Client: The target is an ester cyclase from Arenibacter.

Target sequence: MEQLKVMKMPHIPLLLIVLCWVSCNNNPRSIGNSSSPKNKTPAMINGNPNLKASIDAYLSIKNPDTLNMLVTDNYVRNMNGIPVVTNKSELKARLNLYFTGFPDYHIAVSHSIICDSQGYINWVFSGTHTGLFGDVAATGKKIKINGFSHLYFNKQGQLYQEDIFYNELEFLQQLGYSLTTPNLK

Starting minibinder: MTQEEAEKLLPEQFAYLDKVLQKVAEASDEELEKYDKLAYEAIDEIIEELKKDPGLTDKELEQILINFLSKLIHAKDQNYIEKRYNVKPNN

Backbone model:
Amino acid sequence: MEQLKVMKMPHIPLLLIVLCWVSCNNNPRSIGNSSSPKNKTPAMINGNPNLKASIDAYLSIKNPDTLNMLVTDNYVRNMNGIPVVTNKSELKARLNLYFTGFPDYHIAVSHSIICDSQGYINWVFSGTHTGLFGDVAATGKKIKINGFSHLYFNKQGQLYQEDIFYNELEFLQQLGYSLTTPNLK
Amino acid sequence: MTQEEAEKLLPEQFAYLDKVLQKVAEASDEELEKYDKLAYEAIDEIIEELKKDPGLTDKELEQILINFLSKLIHAKDQNYIEKRYNVKPNN
């Protein structure tokens, strides 16, 4: 791997490292006093909004209508590296699919980090397949799977991209799918 | 207006959409883009016809659109799952 050569990286001054560290903590000191919640702690590195509240609202959604102000119209979602949503209407449709199939749908956060304009969330999805899931009739199976989301926010605090990595094979197997032997053709 | 009431108004358009969605689920990689486009066109046609109903609220129209998109997303998921995992539903 000759082209994996070490790029000449200048030594980062200690001051710059400290500034990056402060940004990653997402707990900037309040510089001023404001009656508006938007301008307070955890204000404000680069004017970022309260992303903790935005993430909590997003993960607790029970119907698609509550998405209207939380995500951008051109929101995108990748799942396991595959683009699966390219706008807000498609996100609403995907959530509708899961809410219909799993009316007790719940996301529990096991760990989260908020850094600058991004969120890094380990979660557990749980639900019971008691509704129609696409064209698959309810099986009564209980689902509990782990996943991870990398969330990207714009300056207005709206989510514009979500990269999800989750245990897709486990999800399918919990729903009752089985693997066949490898196709050698 | 419910999805069932809309289907009674446009039975041929709903039937056509159902056929296209089946094609999406079964499409080869070469034909997937074609059937995906046809599905969106069929959805758009239904939505434009339903907009002509003065009793239909914007919220009801959005819910009907969301239901159609959910069916399309499910069809694409089925296509993807069958190709990636070589899996079958238990029978």
């Amino acid at each position: 791997m000759e082209q994996l050569k070490v790029m000449k990286m200048p030594h980062i001054p200690l001051l710059l490292i400290v500034l990056c560290w402060v940004s990653c903590n997402n707990n900037p000191r309040s510089i001023g006093n404001s009656s508006s919640p938007k301008n307070k702690t955890p204000a404000m590195i680069n004017g970022n909004p309260n992303l903790k509240a935005s993430i909590d609202a997003y993960l607790s959604i029970k119907n698609p209508d509550t998405l209207n102000m939380l995500v951008t119209d051109n929101y995108v979602r990748n799942m396991n590296g595959i683009p699966v949503v390219t706008n807000k209407s498609e996100l609403k449709a995907r959530l509708n699919l899961y809410f219909t199939g799993f009316p007790d749908y719940h996301i529990a956060v096991s760990h989260s980090i908020i850094c600058d304009s991004q969120g890094y969330i380990n979660w557990v999805f749980s639900g019971t397949h008691t509704g129609l899931f696409g064209d698959v009739a309810a099986t009564g199976k209980k689902i509990k799977i782990n996943g991870f989301s990398h969330l990207y926010f714009n300056k207005q605090g709206q989510l514009y991209q979500e990269d999800i990595f989750y245990n897709e094979l486990e999800f399918l197997q919990q729903l009752g799918y089985s693997l066949t032997t490898p196709n050698l053709k | 207006m419910t999805q069932e009431e809309a289907e009674k108004l446009l039975p041929e358009q709903f039937a056509y959409l159902d056929k296209v969605l089946q094609k999406v689920a079964e499409a080869s990689d070469e034909e997937l883009e074609k059937y995906d486009k046809l599905a969106y066109e069929a959805i758009d046609e239904i939505i434009e016809e339903l907009k002509k109903d003065p009793g239909l609220t914007d919220k009801e129209l959005e819910q009907i659109l969301i239901n159609f998109l959910s069916k399309l997303i499910h069809a694409k998921d089925q296509n993807y799952i069958e190709k990636r995992y070589n899996v079958k539903p238990n029978n």

Consultant: All structures and binding effects here are model predictions, not measurements.

Client: Is binding preserved with the binder replacements Ile66Asn and Pro89Met?

Consultant: Yes, predicted binding is essentially preserved. In helix 4, Ile66 rests against target Ser89, Lys92, Ala93 and Asn96. In a shifted pose, Asn66 still meets Asn96 and hydrogen-bonds to the Ala93 backbone, perhaps offsetting the lost packing. Methionine, like proline, lies against target Tyr177. The start remains the incumbent, our best design so far.

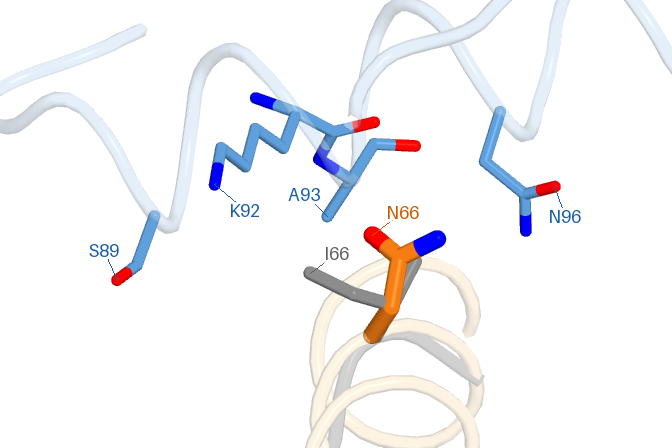
Ile66Asn, with the old side chain gray, the new one orange, and target Ser89, Lys92, Ala93 and Asn96 blue. The close-ups each come from a single predicted structure, whose polar contacts are dashed; the description keeps to bonds found in a majority of the models.

Client: I only have budget for variants that improve binding. Does Glu62Phe with Gln63Arg qualify?

Consultant: It doesn't; predicted binding goes down. Glu62 trades its salt bridge to target Lys92 for packing against that lysine and target Val22. Gln63 grazes target Asn96, while arginine finds no lasting partner. The pose moves, and binder Lys59 loses its bridge to target Asp65. The added packing probably cannot repay the lost charge pairs.

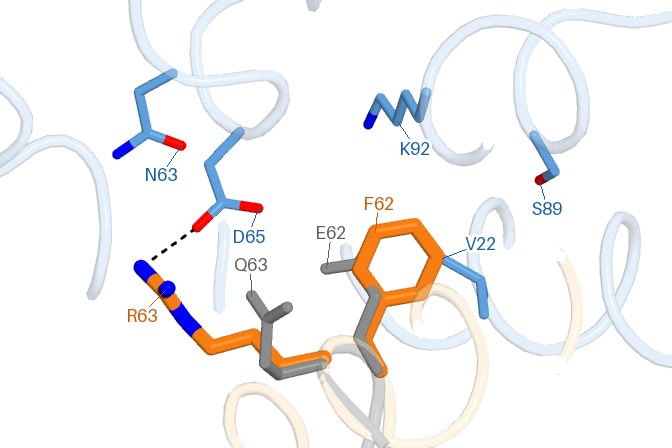
Glu62Phe and Gln63Arg near target Val22, Asp65 and Lys92.

Client: Is binding impaired by Ile73Glu?

Consultant: Yes, it's predicted to be impaired. Ile73 nestles against Glu90, Ala93 and Arg94 on a target helix. The variant cannot be placed reliably, but partly burying a negative charge beside Glu90 is a likely cost.

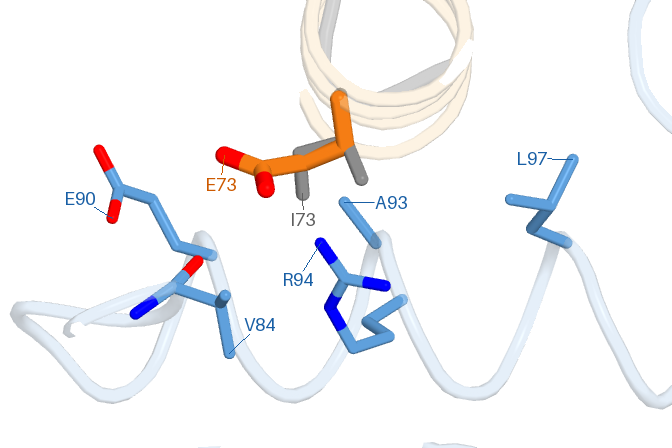
Ile73Glu beside target Glu90, Ala93, Arg94 and Leu97.

Client: Is the variant with Lys59Glu and Leu69Phe going to bind worse?

Consultant: Yes, it's expected to bind worse. In the incumbent, Lys59 pairs with target Asp65 and Leu69 touches target Ser89. The new contacts are uncertain. Glutamate could repel Asp65 and phenylalanine could crowd the target helix, but this step doesn't separate them.

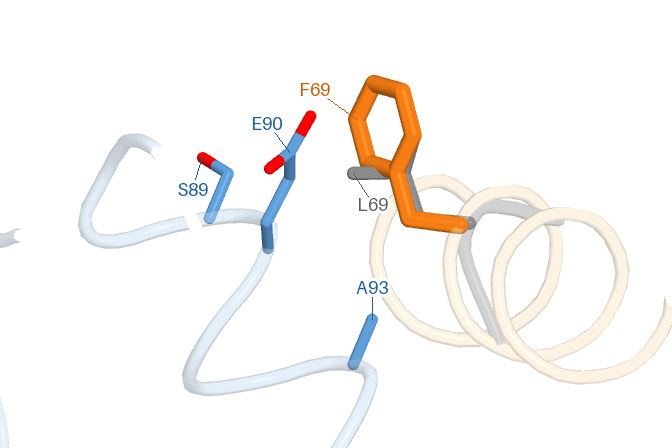
Leu69Phe facing target Ser89, Glu90 and Ala93.

Client: Does binding hold up with Ser70Trp and Asn86His?

Consultant: No, predicted binding is greatly reduced. The binder's small Ser70 hydrogen-bonds to target Asn96 and the backbone of target Ala93, while Asn86, in the loop after helix 4, bonds to target Thr180. No dependable pose emerges for the variant. Tryptophan may be too large for so close an approach, though histidine may contribute.

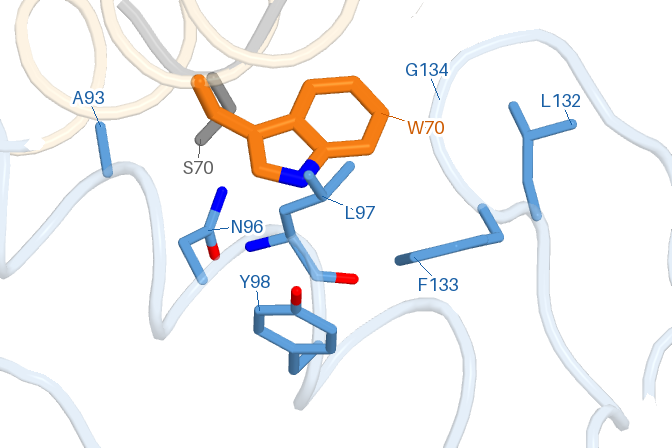
Ser70Trp among target Ala93, Asn96, Leu97 and Phe133.

Client: Does Ile73Thr with Ile81Arg earn a place in my budget?

Consultant: It does; predicted binding goes up by a large margin. Ile81 simply touches target Leu172. Arginine keeps that contact, forms a salt bridge with target Glu168 and hydrogen-bonds to target Tyr98, so its long stem and charged tip seem to suit this mixed surface. As the pose shifts, Thr73 keeps target Arg94 and exchanges Glu90 and Ala93 for Leu97. Neither replacement is isolated, and both enter the new incumbent.

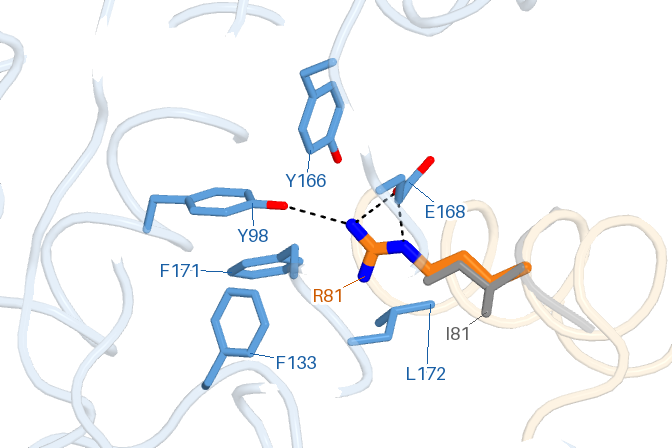
Ile81Arg with target Tyr98, Glu168 and Leu172.

Client: Do Arg84Ser and Lys88His impair that incumbent's binding?

Consultant: No, modelled binding is preserved. Arg84 touches target Ile82 and hydrogen-bonds to the backbone of target Asn80; serine does neither. On the binder's strand, His88 still meets target Thr180 but lacks lysine's backbone bond to target Ser178. Those contacts appear dispensable here, and the incumbent stays.

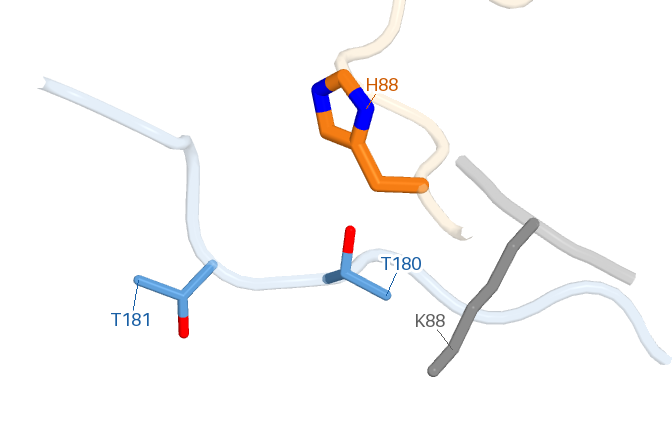
Lys88His beside target Thr180 and Thr181.

Client: Will Thr73Tyr with Asn86Leu bind worse?

Consultant: Yes, far worse in the prediction. Thr73 fits against target Arg94 and Leu97, where a tyrosine ring may lack room. Leucine cannot reproduce the side-chain hydrogen bond from Asn86 to target Thr180. Without a trustworthy pose, the cause remains open.

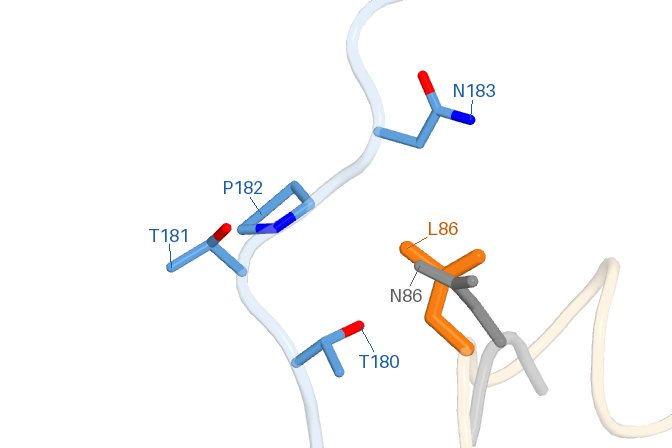
Asn86Leu near target Thr180, Thr181, Pro182 and Asn183.

Client: Is binding preserved with Ser70Gln and Asn86Trp?

Consultant: No, computed binding is reduced. Gln70 retains target Asn96 and Leu97 but loses serine's bond to the backbone of target Ala93. Trp86 keeps the backbone bonds to target Thr180, without the side-chain one. The binder shifts, and its Asn67 lets go of Asn96. Extra bulk at either position might be responsible.

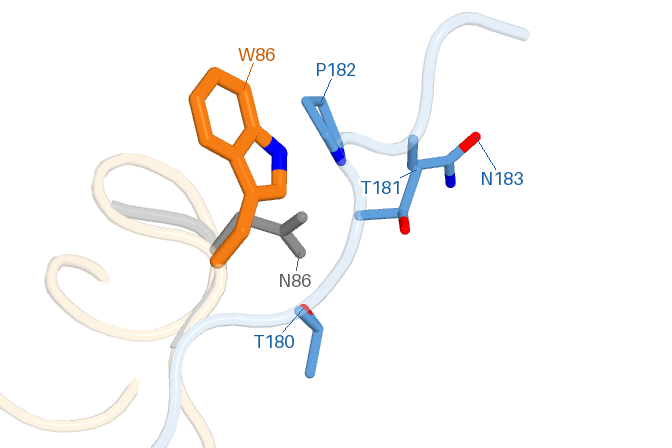
Asn86Trp alongside target Thr180 through Asn183.

Client: Does Phe68Ala with Asn86Gly qualify for my budget?

Consultant: It qualifies; predicted binding goes up, and both replacements join the incumbent. Neither phenylalanine nor alanine at binder position 68 steadily engages the target. Gly86 keeps the backbone bonds to target Thr180, so asparagine's side-chain bond looks unnecessary. The pose adjusts, with binder Tyr80 losing target Glu168. Glycine might let the loop settle more easily, but the contacts don't explain the gain.

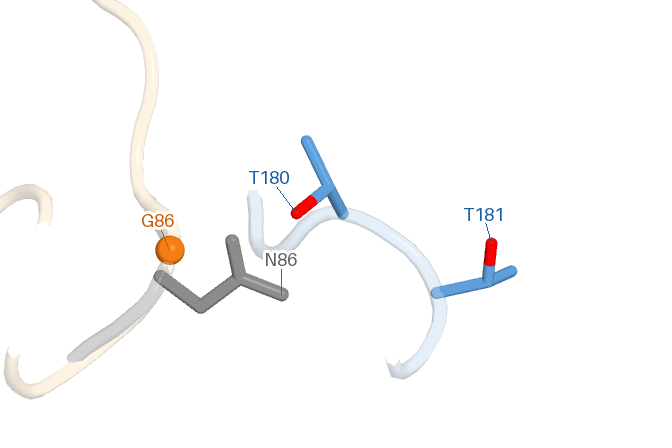
Asn86Gly next to target Thr180 and Thr181.

Client: Is binding impaired by Ile66Leu?

Consultant: No, it's predicted to be preserved. Leucine, similarly sized and nonpolar, keeps target Lys92 and Asn96 while swapping Ser89 for Ala93. Changes elsewhere may cancel out: binder Gln63 gains a hydrogen bond to Asn96, for example, while binder Glu62 loses its bridge to Lys92. The incumbent keeps isoleucine.

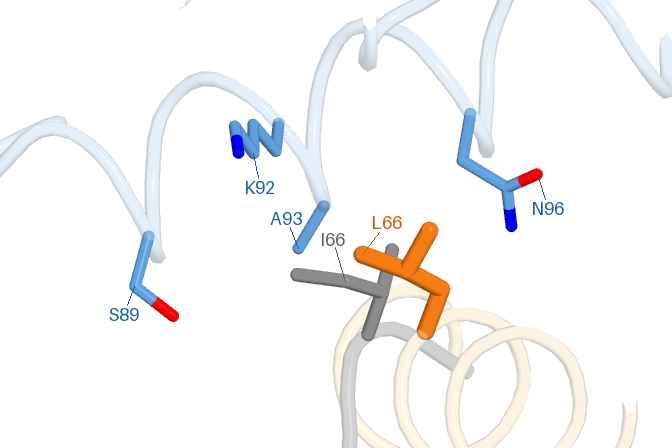
Ile66Leu against target Ser89, Lys92, Ala93 and Asn96.

Client: Is the variant with Asp36Tyr and Val87Glu going to bind worse?

Consultant: Yes, modelled binding is worse. Val87 sits against target Leu172 and Tyr177. Glutamate keeps only Tyr177, and neighboring binder Gly86 loses its backbone pairing with target Thr180. Binder position 36 has no stable contact either way, so charge on a hydrophobic patch is the likelier cause, though this step doesn't isolate it.

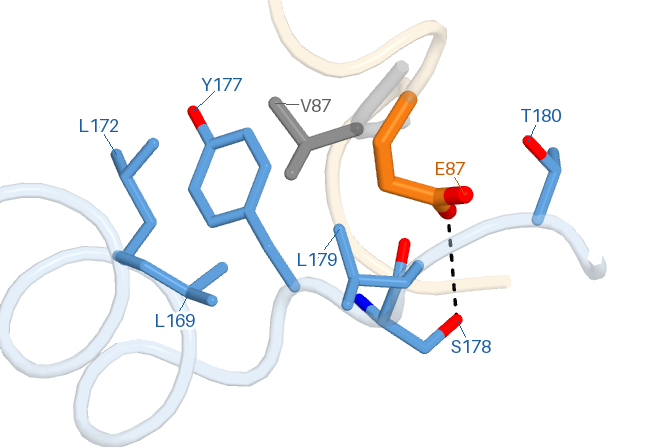
Val87Glu among target Leu172, Tyr177 and Leu179.

Client: Is binding maintained with Glu62Arg and Arg84Gly?

Consultant: No, predicted binding falls sharply. Arginine puts a positive charge where Glu62 pairs with target Lys92, inviting repulsion. Arg84 now only brushes target Ile82, but glycine could loosen the binder's helix. Both ideas are inferences, since the variant has no reliable placement.

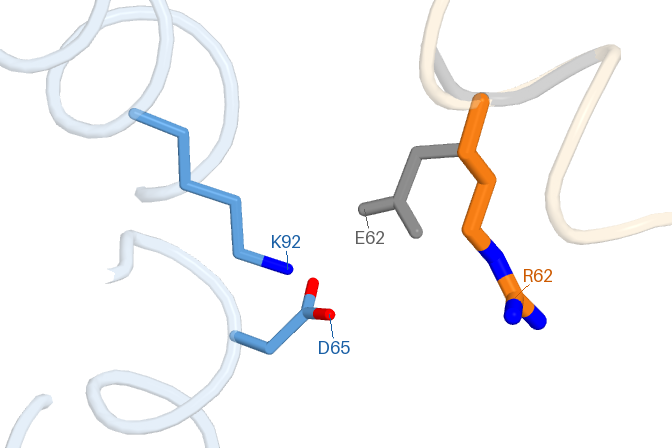
Glu62Arg with target Asp65 and Lys92.

Client: Does Asp44Lys merit any of my budget?

Consultant: It doesn't; predicted binding is flat. This position in the binder's helix 3 makes no persistent target contact with either charge, which may be why the reversal matters little. The incumbent is unchanged.

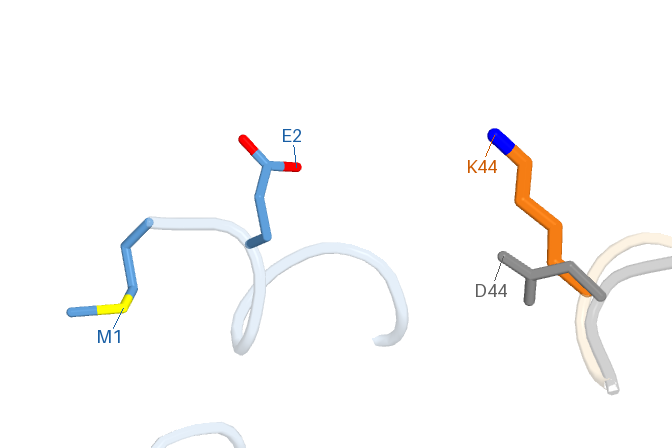
Asp44Lys with target Met1 and Glu2.

Client: Does Leu65Tyr impair binding?

Consultant: Not at all; predicted binding is enhanced, making this the incumbent. Leu65, in helix 4, has no regular target partner, whereas tyrosine skims target Ser89. Binder Leu69 also gains contact with target Ala93. The helices may seat together more snugly, though such small changes explain the gain only partly.

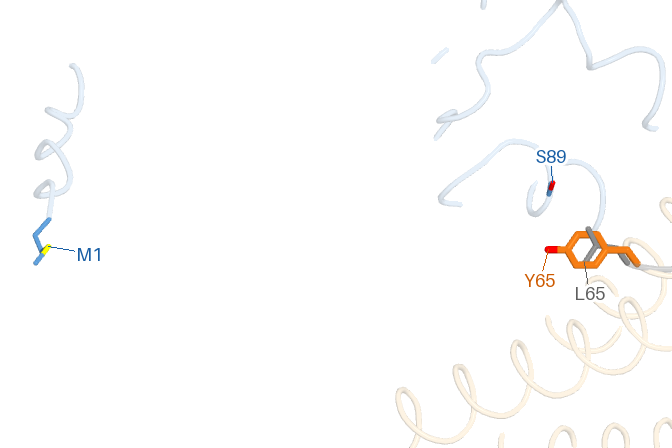
Leu65Tyr with target Met1 and Ser89.

Client: Which design ranks highest overall?

Consultant: The one carrying Leu65Tyr, Phe68Ala, Ile73Thr, Ile81Arg and Asn86Gly. Its predicted binding is far better than the start's, and its interface is modelled with confidence.

Final sequence: MTQEEAEKLLPEQFAYLDKVLQKVAEASDEELEKYDKLAYEAIDEIIEELKKDPGLTDKELEQIYINALSKLTHAKDQNYREKRYGVKPNN

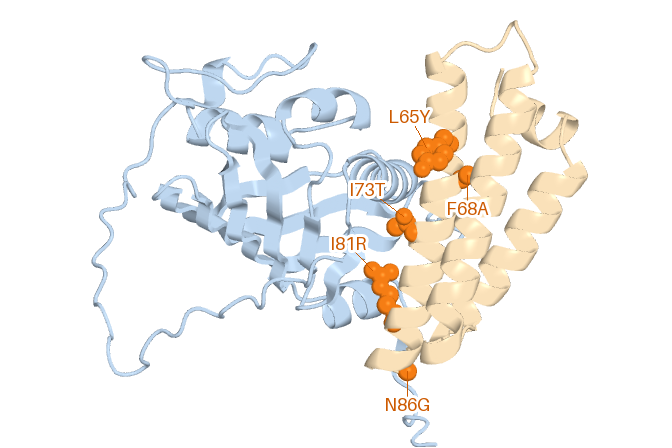
The whole final complex, with the target pale blue, the binder pale orange and side chains that differ from the start as orange spheres.

Client: What does this target want from a binder?

Consultant: The predictions favor a helix with compact residues facing target Ala93 through Leu97: serine at binder position 70 for hydrogen bonding, and threonine at 73. That threonine comes paired with Arg81, which reaches target Tyr98, Glu168 and Leu172. They also favor tyrosine at binder position 65 and keeping binder Lys59 and Glu62 opposite target Asp65 and Lys92. Binder His74 and Asp77 engage target Asp135 and Arg94, although no step tests them.

Beyond the helix, the favored design pairs its backbone with target Ser178 and Thr180, using Gly86, introduced alongside Ala68, and placing nonpolar Val87 against target Leu172 and Tyr177. Binder positions 44, 66, 88 and 89 appear tolerant of the replacements tried.

On the binder, the predictions argue against glutamate at 73. With less certainty, because those replacements come in pairs, they also discourage bulk at 70, 73 or 86, negative charge at 87, and charge reversal at 59 or 62.